Engineer: A lone tryptophan sits among the residues of this site on a MafI family immunity protein, and the binder is an antibody Fv.

The target sequence is MTVDRGAVQASWNRTRNHLDAARAHLTGLANIDLSATLEFLEHNELELAFDCLVDLGHDLDLPLAFWQHLDRAAREMGLYSDALHTPHLTAADLCRRHLAAASEQERPPLTR

The starting design is VH: QITLKESGPTLVKPTQTLTLTCTVSGFSLRLHVVHWIRQPPGKALEWLGVIWRNGGTDYNAAFMSRLTITKDNSKNQVVLTMNNMDPVDTATYYCARLPSNGFYLAYWGQGTLVTVSS VL: DIQMTQSPSSLSASVGDRVTITCKASQDINKWLAWYQQKPGKAPKLLIYDASTRQTGVPDRFSGSGYGTDFTFTISSLQPEDIATYFCQQYYSDPLTFGQGTKLEIK

In silico complex, binder last:
């Protein structure tokens, strides 16, 4: 089977950009160790980097933008698919729950 | 941590069947493909084959008549079986894996030397 | 099958020298080429992938270039620990194929 490697790399690049943007919300925070996340990003293990960012972020009060970027990365990687259970599906479910919670906190009271 | 380790006999007699096991850690065989490569002493590496996530295989045509690769996802094991061994099959055998988001072989086992002699 | 022709087969150089190794593919392989270092009794170590991208943790004296059929690997300033065999590998199509290697020695 022939795979369009250019399109696949473009999708991986978009995923990396979202993961980098999410990671930026954690940079400089006390007691946050990004070493595992950075290692996975550098070794082209984007799904594992996503898992690390969800794990680091789920106990923090992070803005909506953090979870929006993780949501977009998960969509690019197909992590919300029910086609197969994967080790990343639990992190993807946590991401959606935190995104929903963050969206409610930032929703203006007089809109929609 | 992602690791692969080859194990099996180090000495095999001509005509015997070689069975090598690649034991993996830090990733799921359900989600990742594993390659087998060998290197005869002092010679170039030779690709033997690959086992895909779904258990399908592709083999190097030079070896496909006597080569079988299988796996057990629950045991984290990939098994190489090569029939009718000959002294020219003396080599170090490696299992290897791509990164999740790349097309190159980034993760290698340490290799195991298999000597085929009487 | 795609043949990878590597040259030279062996090379002797002094510490501080610039070392160049070439690899030629028998057909266009785009950028789908890697360079490895292998020391005796050890597994190959990836240095360069996608022709020119340095693997993390690899010193910047190691570089690669090329596209299509002609590829070059360079050590900008040879160090004593760089004694090894170096080889290219194409991953454009199955079967994956490897260069014969260049044995690098220090004078």
């Amino acid at each position: 089977m022939t795979v369009d490697r250019g399109a696949v790399q473009a999708s991986w690049n978009r995923t990396r950009n979202h993961l980098d943007a999410a990671r930026a919300h954690l940079t400089g925070l006390a007691n946050i160790d990004l070493s595992a996340t950075l290692e996975f990003l550098e070794h082209n293990e984007l799904e594992l980097a996503f898992d690390c960012l969800v794990d680091l972020g789920h106990d923090l009060d992070l803005p909506l933008a953090f979870w929006q970027h993780l949501d977009r990365a998960a969509r690019e990687m197909g992590l919300y698919s029910d086609a197969l259970h994967t080790p990343h599906l639990t992190a993807a479910d946590l991401c959606r729950r935190h995104l929903a919670a963050a969206s409610e906190q930032e929703r203006p009271p007089l809109t929609r | 941590q992602i690791t692969l380790k080859e194990s099996g006999p180090t000495l095999v007699k001509p005509t015997q069947t070689l069975t090598l096991t690649c034991t993996v850690s830090g990733f799921s065989l359900r989600l990742h493909v594993v390659h087998w490569i060998r290197q005869p002493p002092g010679k170039a590496l030779e690709w033997l084959g690959v086992i895909w996530r779904n258990g399908g295989t592709d083999y190097n045509a030079a070896f496909m008549s006597r080569l079988t690769i299988t796996k057990d996802n629950s045991k984290n094991q990939v098994v190489l079986t090569m029939n009718n061994m000959d002294p020219v099959d003396t080599a170090t055998y490696y299992c290897a894996r791509l990164p999740s988001n790349g097309f190159y072989l980034a993760y290698w086992g340490q290799g195991t030397l298999v000597t085929v002699s009487s | 099958d795609i043949q990878m022709t590597q040259s030279p087969s062996s090379l002797s150089a002094s510490v501080g020298d610039r070392v160049t190794i070439t690899c030629k593919a028998s057909q266009d392989i785009n950028k789908w080429l890697a360079w490895y270092q292998q020391k005796p009794g050890k597994a190959p170590k990836l240095l360069i992938y996608d022709a020119s991208t340095r693997q993390t943790g690899v010193p910047d004296r190691f570089s690669g270039s090329g596209y299509g059929t002609d590829f070059t690997f360079t050590i900008s300033s040879l160090q004593p620990e760089d004694i090894a065999t170096y080889f290219c590998q194409q991953y454009y199509s199955d079967p994956l194929t490897f260069g014969q290697g260049t044995k690098l020695e220090i004078k």

Analyst: Every structure and outcome here is a computed prediction, untested by experiment. HC and LC mark the antibody's heavy and light chains, each numbered sequentially rather than by an antibody scheme.

Engineer: What is the expected effect of N to L at HC position 101?

Analyst: It is expected to diminish binding greatly. In CDR-H3, HC N101 rests against target W12, N44 and L46, pairs backbones with N44 and hydrogen-bonds to the L46 backbone. Leucine's side chain cannot hydrogen-bond, a plausible cause, though the variant has no reliable pose.

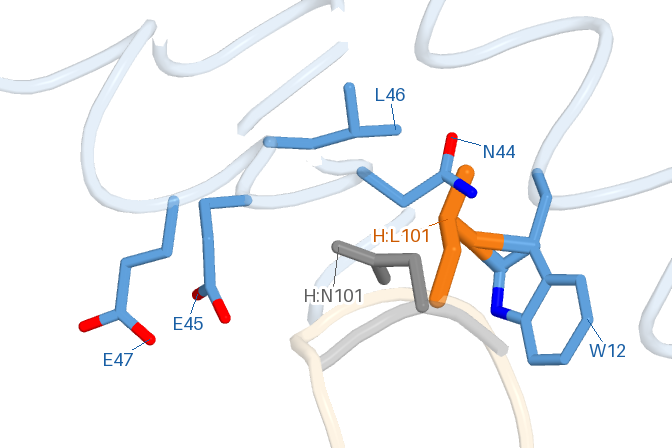
N to L at HC position 101, with the old side chain gray, the new one orange, and target residues including W12, N44 and L46 blue. Only one of the repeated predictions is pictured each time, with dashes for its possible hydrogen bonds; the text goes by what most predictions agree on, which may be fewer bonds.

Engineer: What is the net effect of K to E at LC position 31?

Analyst: A large predicted loss. LC K31, in CDR-L1, hydrogen-bonds to target Q9. Glutamate reverses the charge and removes a donor, which may be why no dependable complex emerges.

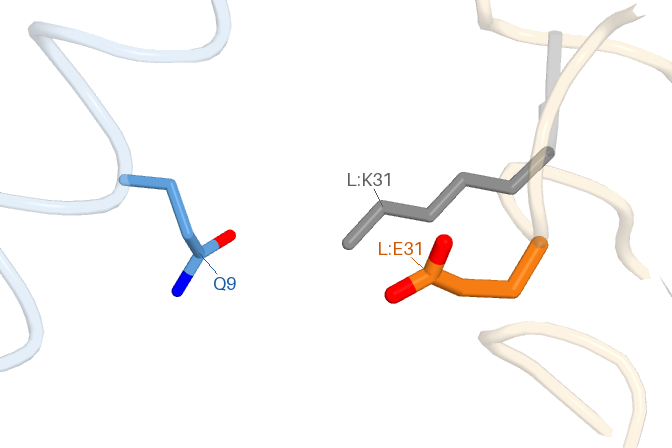
K to E at LC position 31, beside target Q9.

Engineer: Is binding worse or better with F to L at HC position 103?

Analyst: Far worse, as modelled. This CDR-H3 ring lies against target R5, V8 and W12. The variant's placement is uncertain, but leucine probably covers that helix face less well.

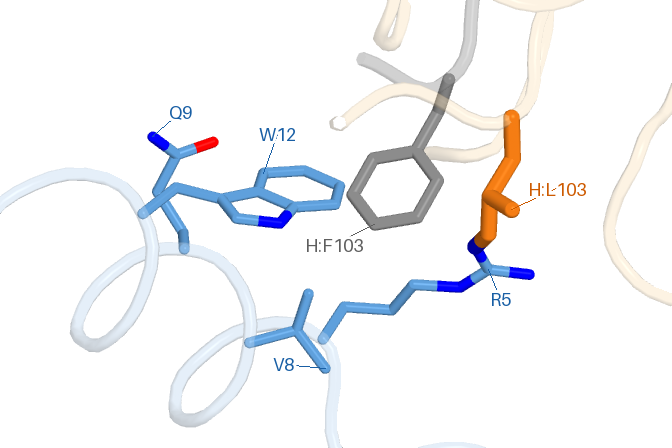
F to L at HC position 103, with target R5, V8, Q9 and W12.

Engineer: What should I expect from N to P at HC position 101 with Y to F at LC position 49?

Analyst: Much weaker predicted binding, with no trustworthy pose. Both original residues hydrogen-bond to target N44, LC Y49 from the framework. Proline lacks a backbone NH and phenylalanine a hydroxyl, so either could be responsible.

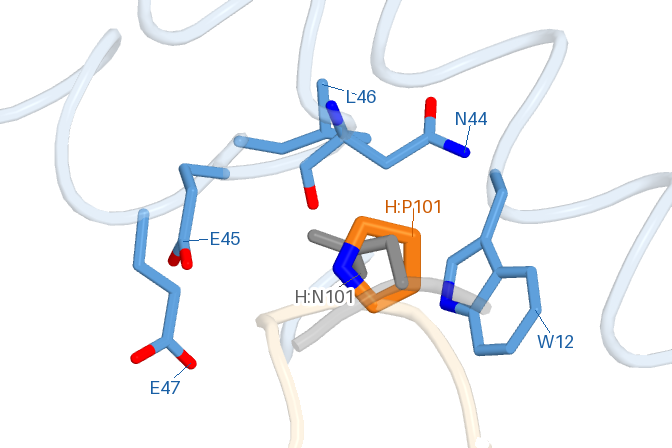
N to P at HC position 101, with target W12 and N44 through E47.

Engineer: What is the net result of T to N at LC position 56?

Analyst: A large computed loss. LC T56, in CDR-L2, hydrogen-bonds to target E42 and leans on E42 and H43. Its branched shape may matter, but the variant is too uncertainly placed to tell.

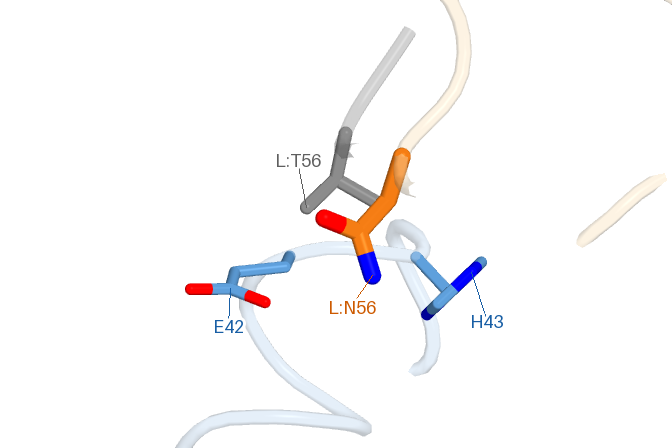
T to N at LC position 56, beside target E42 and H43.

Engineer: Worse or better with N to W at HC position 101?

Analyst: Far worse in the prediction, with no settled pose. A bulky indole probably cannot reproduce asparagine's polar fit beside target N44 and L46.

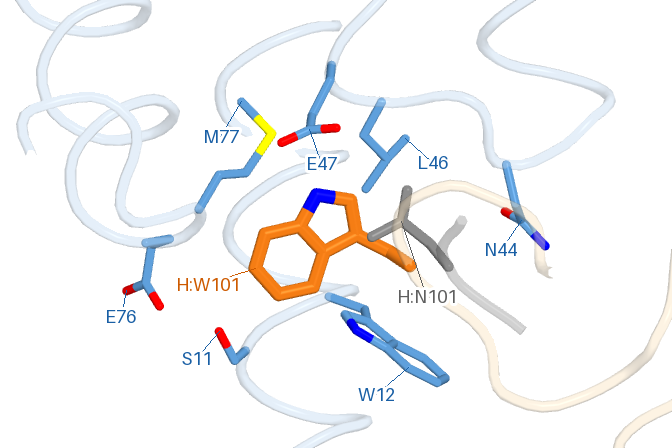
N to W at HC position 101, with target W12, N44, L46 and M77.

Engineer: What is expected from R to Q at HC position 30 with S to Y at HC position 100?

Analyst: They are expected to enhance binding, making this the best design so far, and both carry forward. HC Y100 loses serine's side-chain hydrogen bond to target E45 but keeps the backbone one. It also pairs backbones with target N44, lies against E47 and M77, and hydrogen-bonds to the M77 backbone. In CDR-H1, HC Q30 grazes target L84 where arginine grazed H85.

Elsewhere, HC I2 meets target L48, HC L31 trades target P87 for E47 and L79, and LC K31 and W32 leave target Q9. The tyrosine's reach may explain the gain, but this step isolates neither substitution.

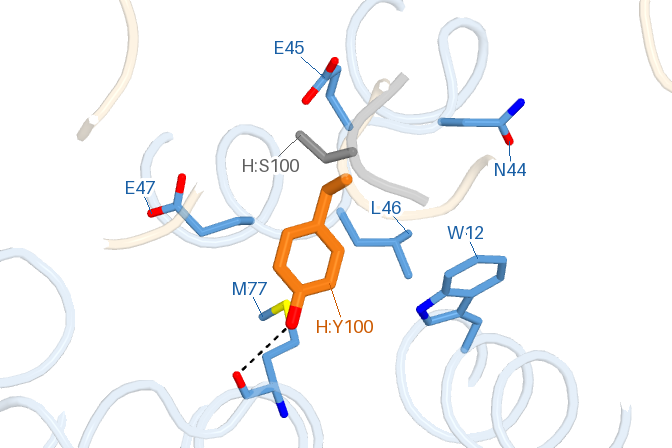
S to Y at HC position 100, with target N44, E45, E47 and M77.

Engineer: On that design, what is the net effect of N to T at HC position 101?

Analyst: A large predicted loss. Threonine still touches target W12 and L46 and bonds to the N44 backbone, while HC W52 gains target M1. However, the hydrogen bonds to the target's E45 and L46 backbone disappear, suggesting that a short hydroxyl cannot replace the amide.

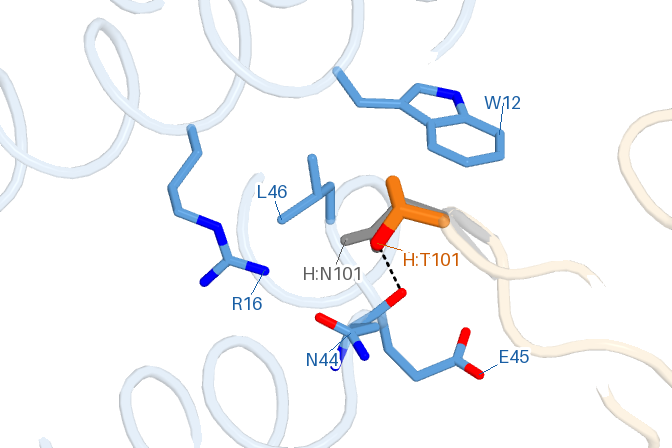
N to T at HC position 101, with target W12, N44, E45 and L46.

Engineer: Is binding worse or better with Y to S at HC position 100 and N to S at HC position 101?

Analyst: Worse, as computed. HC S100 bonds to the backbone of target N44, L46 and E47 but gives up the ring's packing against E47 and M77. HC S101 loses the bonds to the target's E45 and L46 backbone. Either loss could contribute.

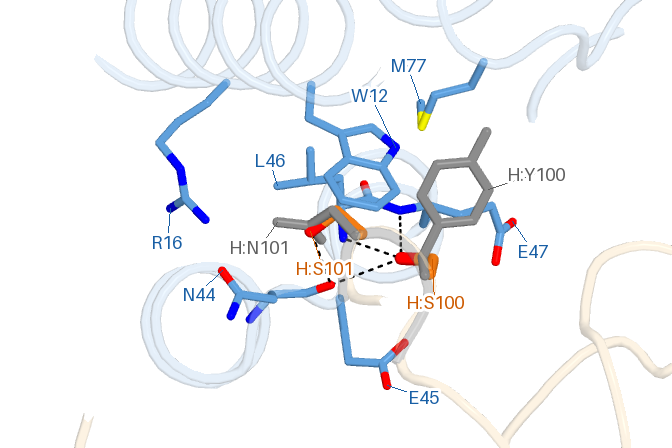
Y to S at HC position 100 and N to S at HC position 101, with target W12, N44 through E47, and M77.

Engineer: What is the expected effect of G to I at HC position 102?

Analyst: It is expected to diminish binding sharply. HC G102 only brushes target W12, and the variant has no credible pose. CDR-H3 may need glycine's small size or backbone freedom here.

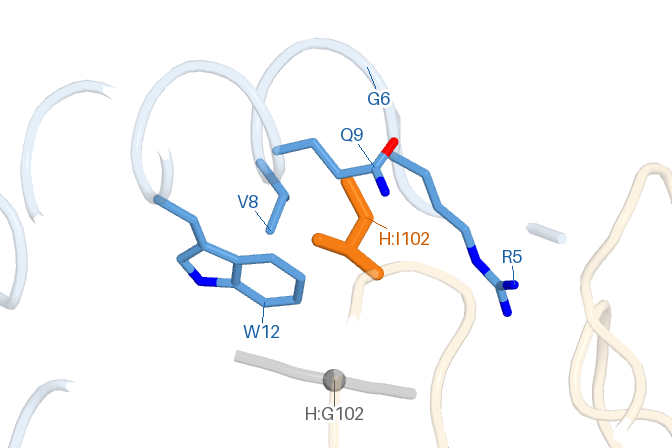
G to I at HC position 102, laid onto the earlier design's pose near target V8, Q9 and W12.

Engineer: And the net effect of N to R at HC position 101?

Analyst: A heavy modelled loss. The new contacts are uncertain, but arginine seems too long to bond to the target backbone at E45 and L46 as asparagine does.

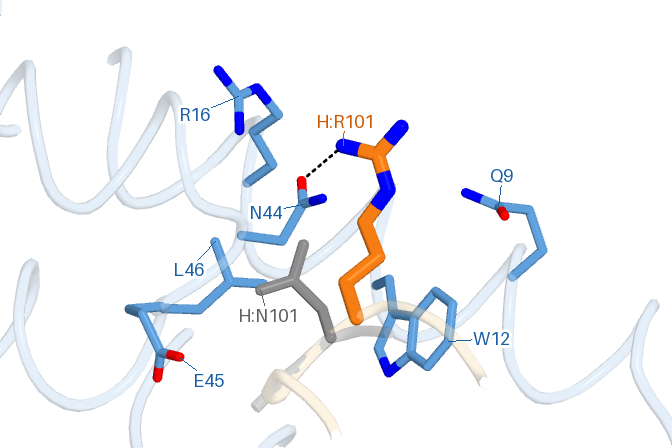
N to R at HC position 101, with target W12, R16 and N44 through L46.

Engineer: Worse or better with N to Y at HC position 101?

Analyst: Predicted to be far worse, without a reliable placement. Tyrosine can hydrogen-bond, but its ring presumably holds the hydroxyl too far from the amide's former partners.

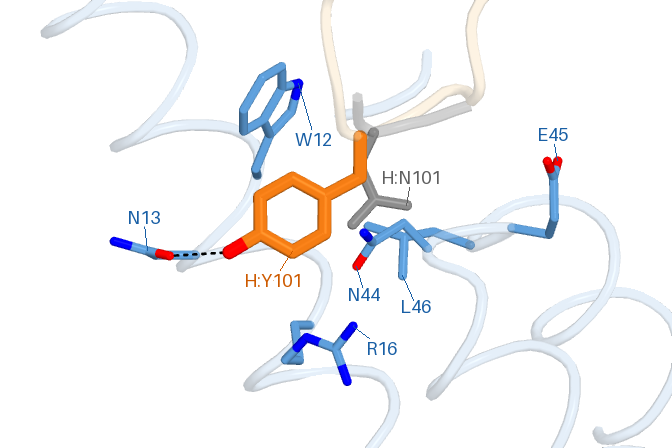
N to Y at HC position 101, with target W12, N13 and N44 through L46.

Engineer: What should I expect from Y to H at LC position 92?

Analyst: Essentially no effect on predicted binding, so tyrosine stays. Both CDR-L3 residues merely skim target R5 in this comparison, suggesting that little depends on which ring is there.

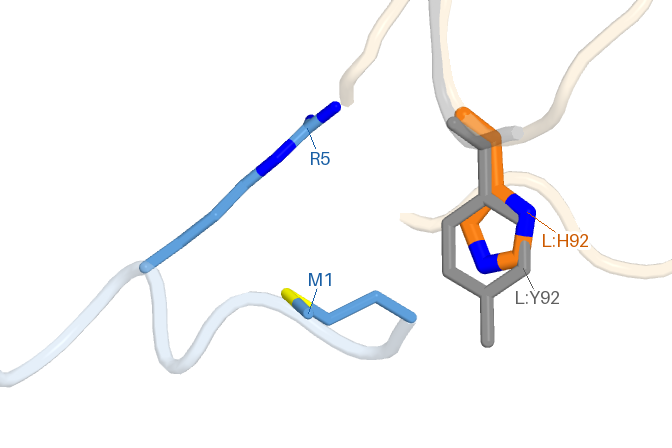
Y to H at LC position 92, near target M1 and R5.

Engineer: What is the net effect of R to M at HC position 53 with P to A at HC position 99?

Analyst: A large computed loss, with no convincing pose. HC R53, in CDR-H2, hardly reaches target M77, while HC P99 sits against target N44. Losing proline may loosen CDR-H3, but the two effects cannot be separated.

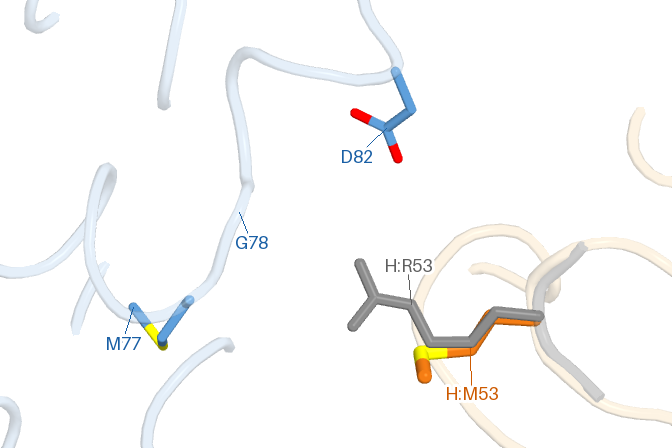
R to M at HC position 53, laid onto the earlier design's pose near target M77, G78 and D82.

Engineer: Is binding worse or better with Y to N at HC position 107?

Analyst: Worse, by prediction. This CDR-H3 tyrosine lies against target E45 and hydrogen-bonds to it, whereas asparagine, probably too short, makes no lasting contact. HC I2 also loses target E45 and L48. New contacts from HC H32 to target E47 and HC F103 to target V3 apparently do not compensate.

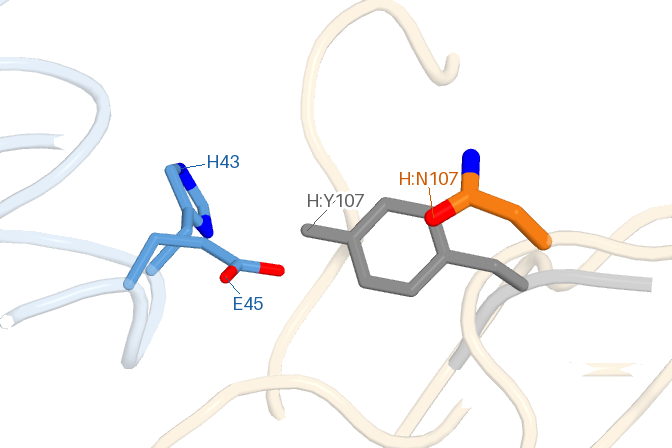
Y to N at HC position 107, beside target H43 and E45.

Engineer: What is the expected effect of Y to W at HC position 100?

Analyst: It is expected to enhance binding, and it is kept. Tryptophan loses the hydrogen bond to the target's M77 backbone but retains its own backbone bonds to N44 and E45. Its packing spreads to target E45 and L46 as well as E47 and M77, and HC H32 gains a hydrogen bond to target E47. The broader ring likely outweighs the lost hydroxyl.

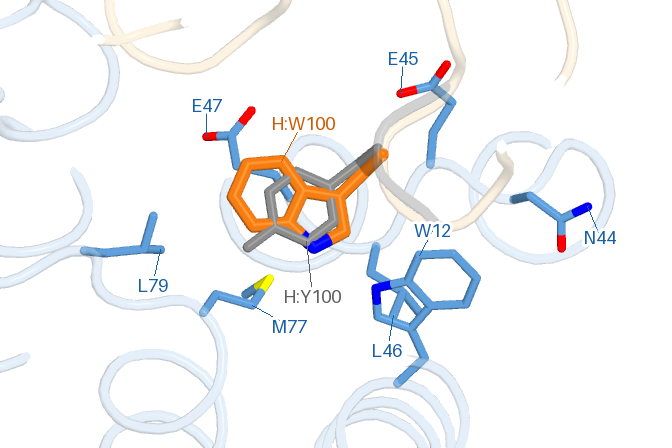
Y to W at HC position 100, with target N44 through E47, M77 and L79.

Engineer: What is the net effect of giving the best design so far N to G at HC position 101 and F to S at HC position 103?

Analyst: A large predicted loss, with no dependable pose. This removes both the amide that bonds to target N44 through L46 and the ring covering target R5, V8 and W12. Their separate costs are unknown.

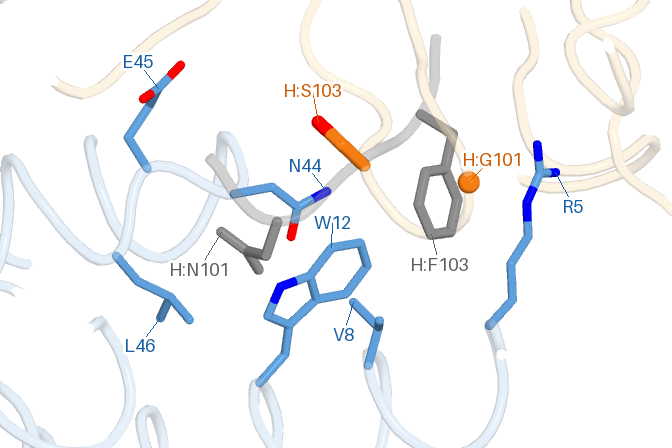
N to G at HC position 101 and F to S at HC position 103, laid onto the earlier design's pose near target R5, V8, W12 and N44.

Engineer: Which design is best overall?

Analyst: The one carrying R to Q at HC position 30 and S to W at HC position 100. It is predicted to bind far better than the start, with a confidently modelled interface.

Its sequence is VH: QITLKESGPTLVKPTQTLTLTCTVSGFSLQLHVVHWIRQPPGKALEWLGVIWRNGGTDYNAAFMSRLTITKDNSKNQVVLTMNNMDPVDTATYYCARLPWNGFYLAYWGQGTLVTVSS VL: DIQMTQSPSSLSASVGDRVTITCKASQDINKWLAWYQQKPGKAPKLLIYDASTRQTGVPDRFSGSGYGTDFTFTISSLQPEDIATYFCQQYYSDPLTFGQGTKLEIK

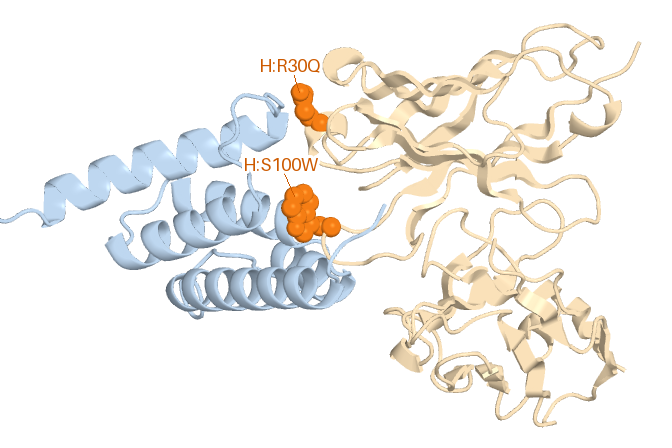
The whole final complex, with the target pale blue, the binder pale orange, and side chains that differ from the start as orange spheres.

Engineer: What does this target want from a binder?

Analyst: The predictions favor a CDR-H3 that grips target N44 through E47, with a broad aromatic at HC 100 reaching target M77 and asparagine at HC 101 bonding to the target backbone. They favor phenylalanine at HC 103 against the target's W12 helix, and tyrosine at HC 107 on target E45, which also forms a salt bridge with HC R97. Threonine is preferred to asparagine at LC 56, while LC 92 tolerates histidine.

They argue against replacing HC N101, putting bulk at HC G102, shrinking the rings at HC 103 or 107, and making LC 31 acidic. HC P99 and LC Y49 both contact target N44 and look worth keeping, though each is changed only alongside another substitution.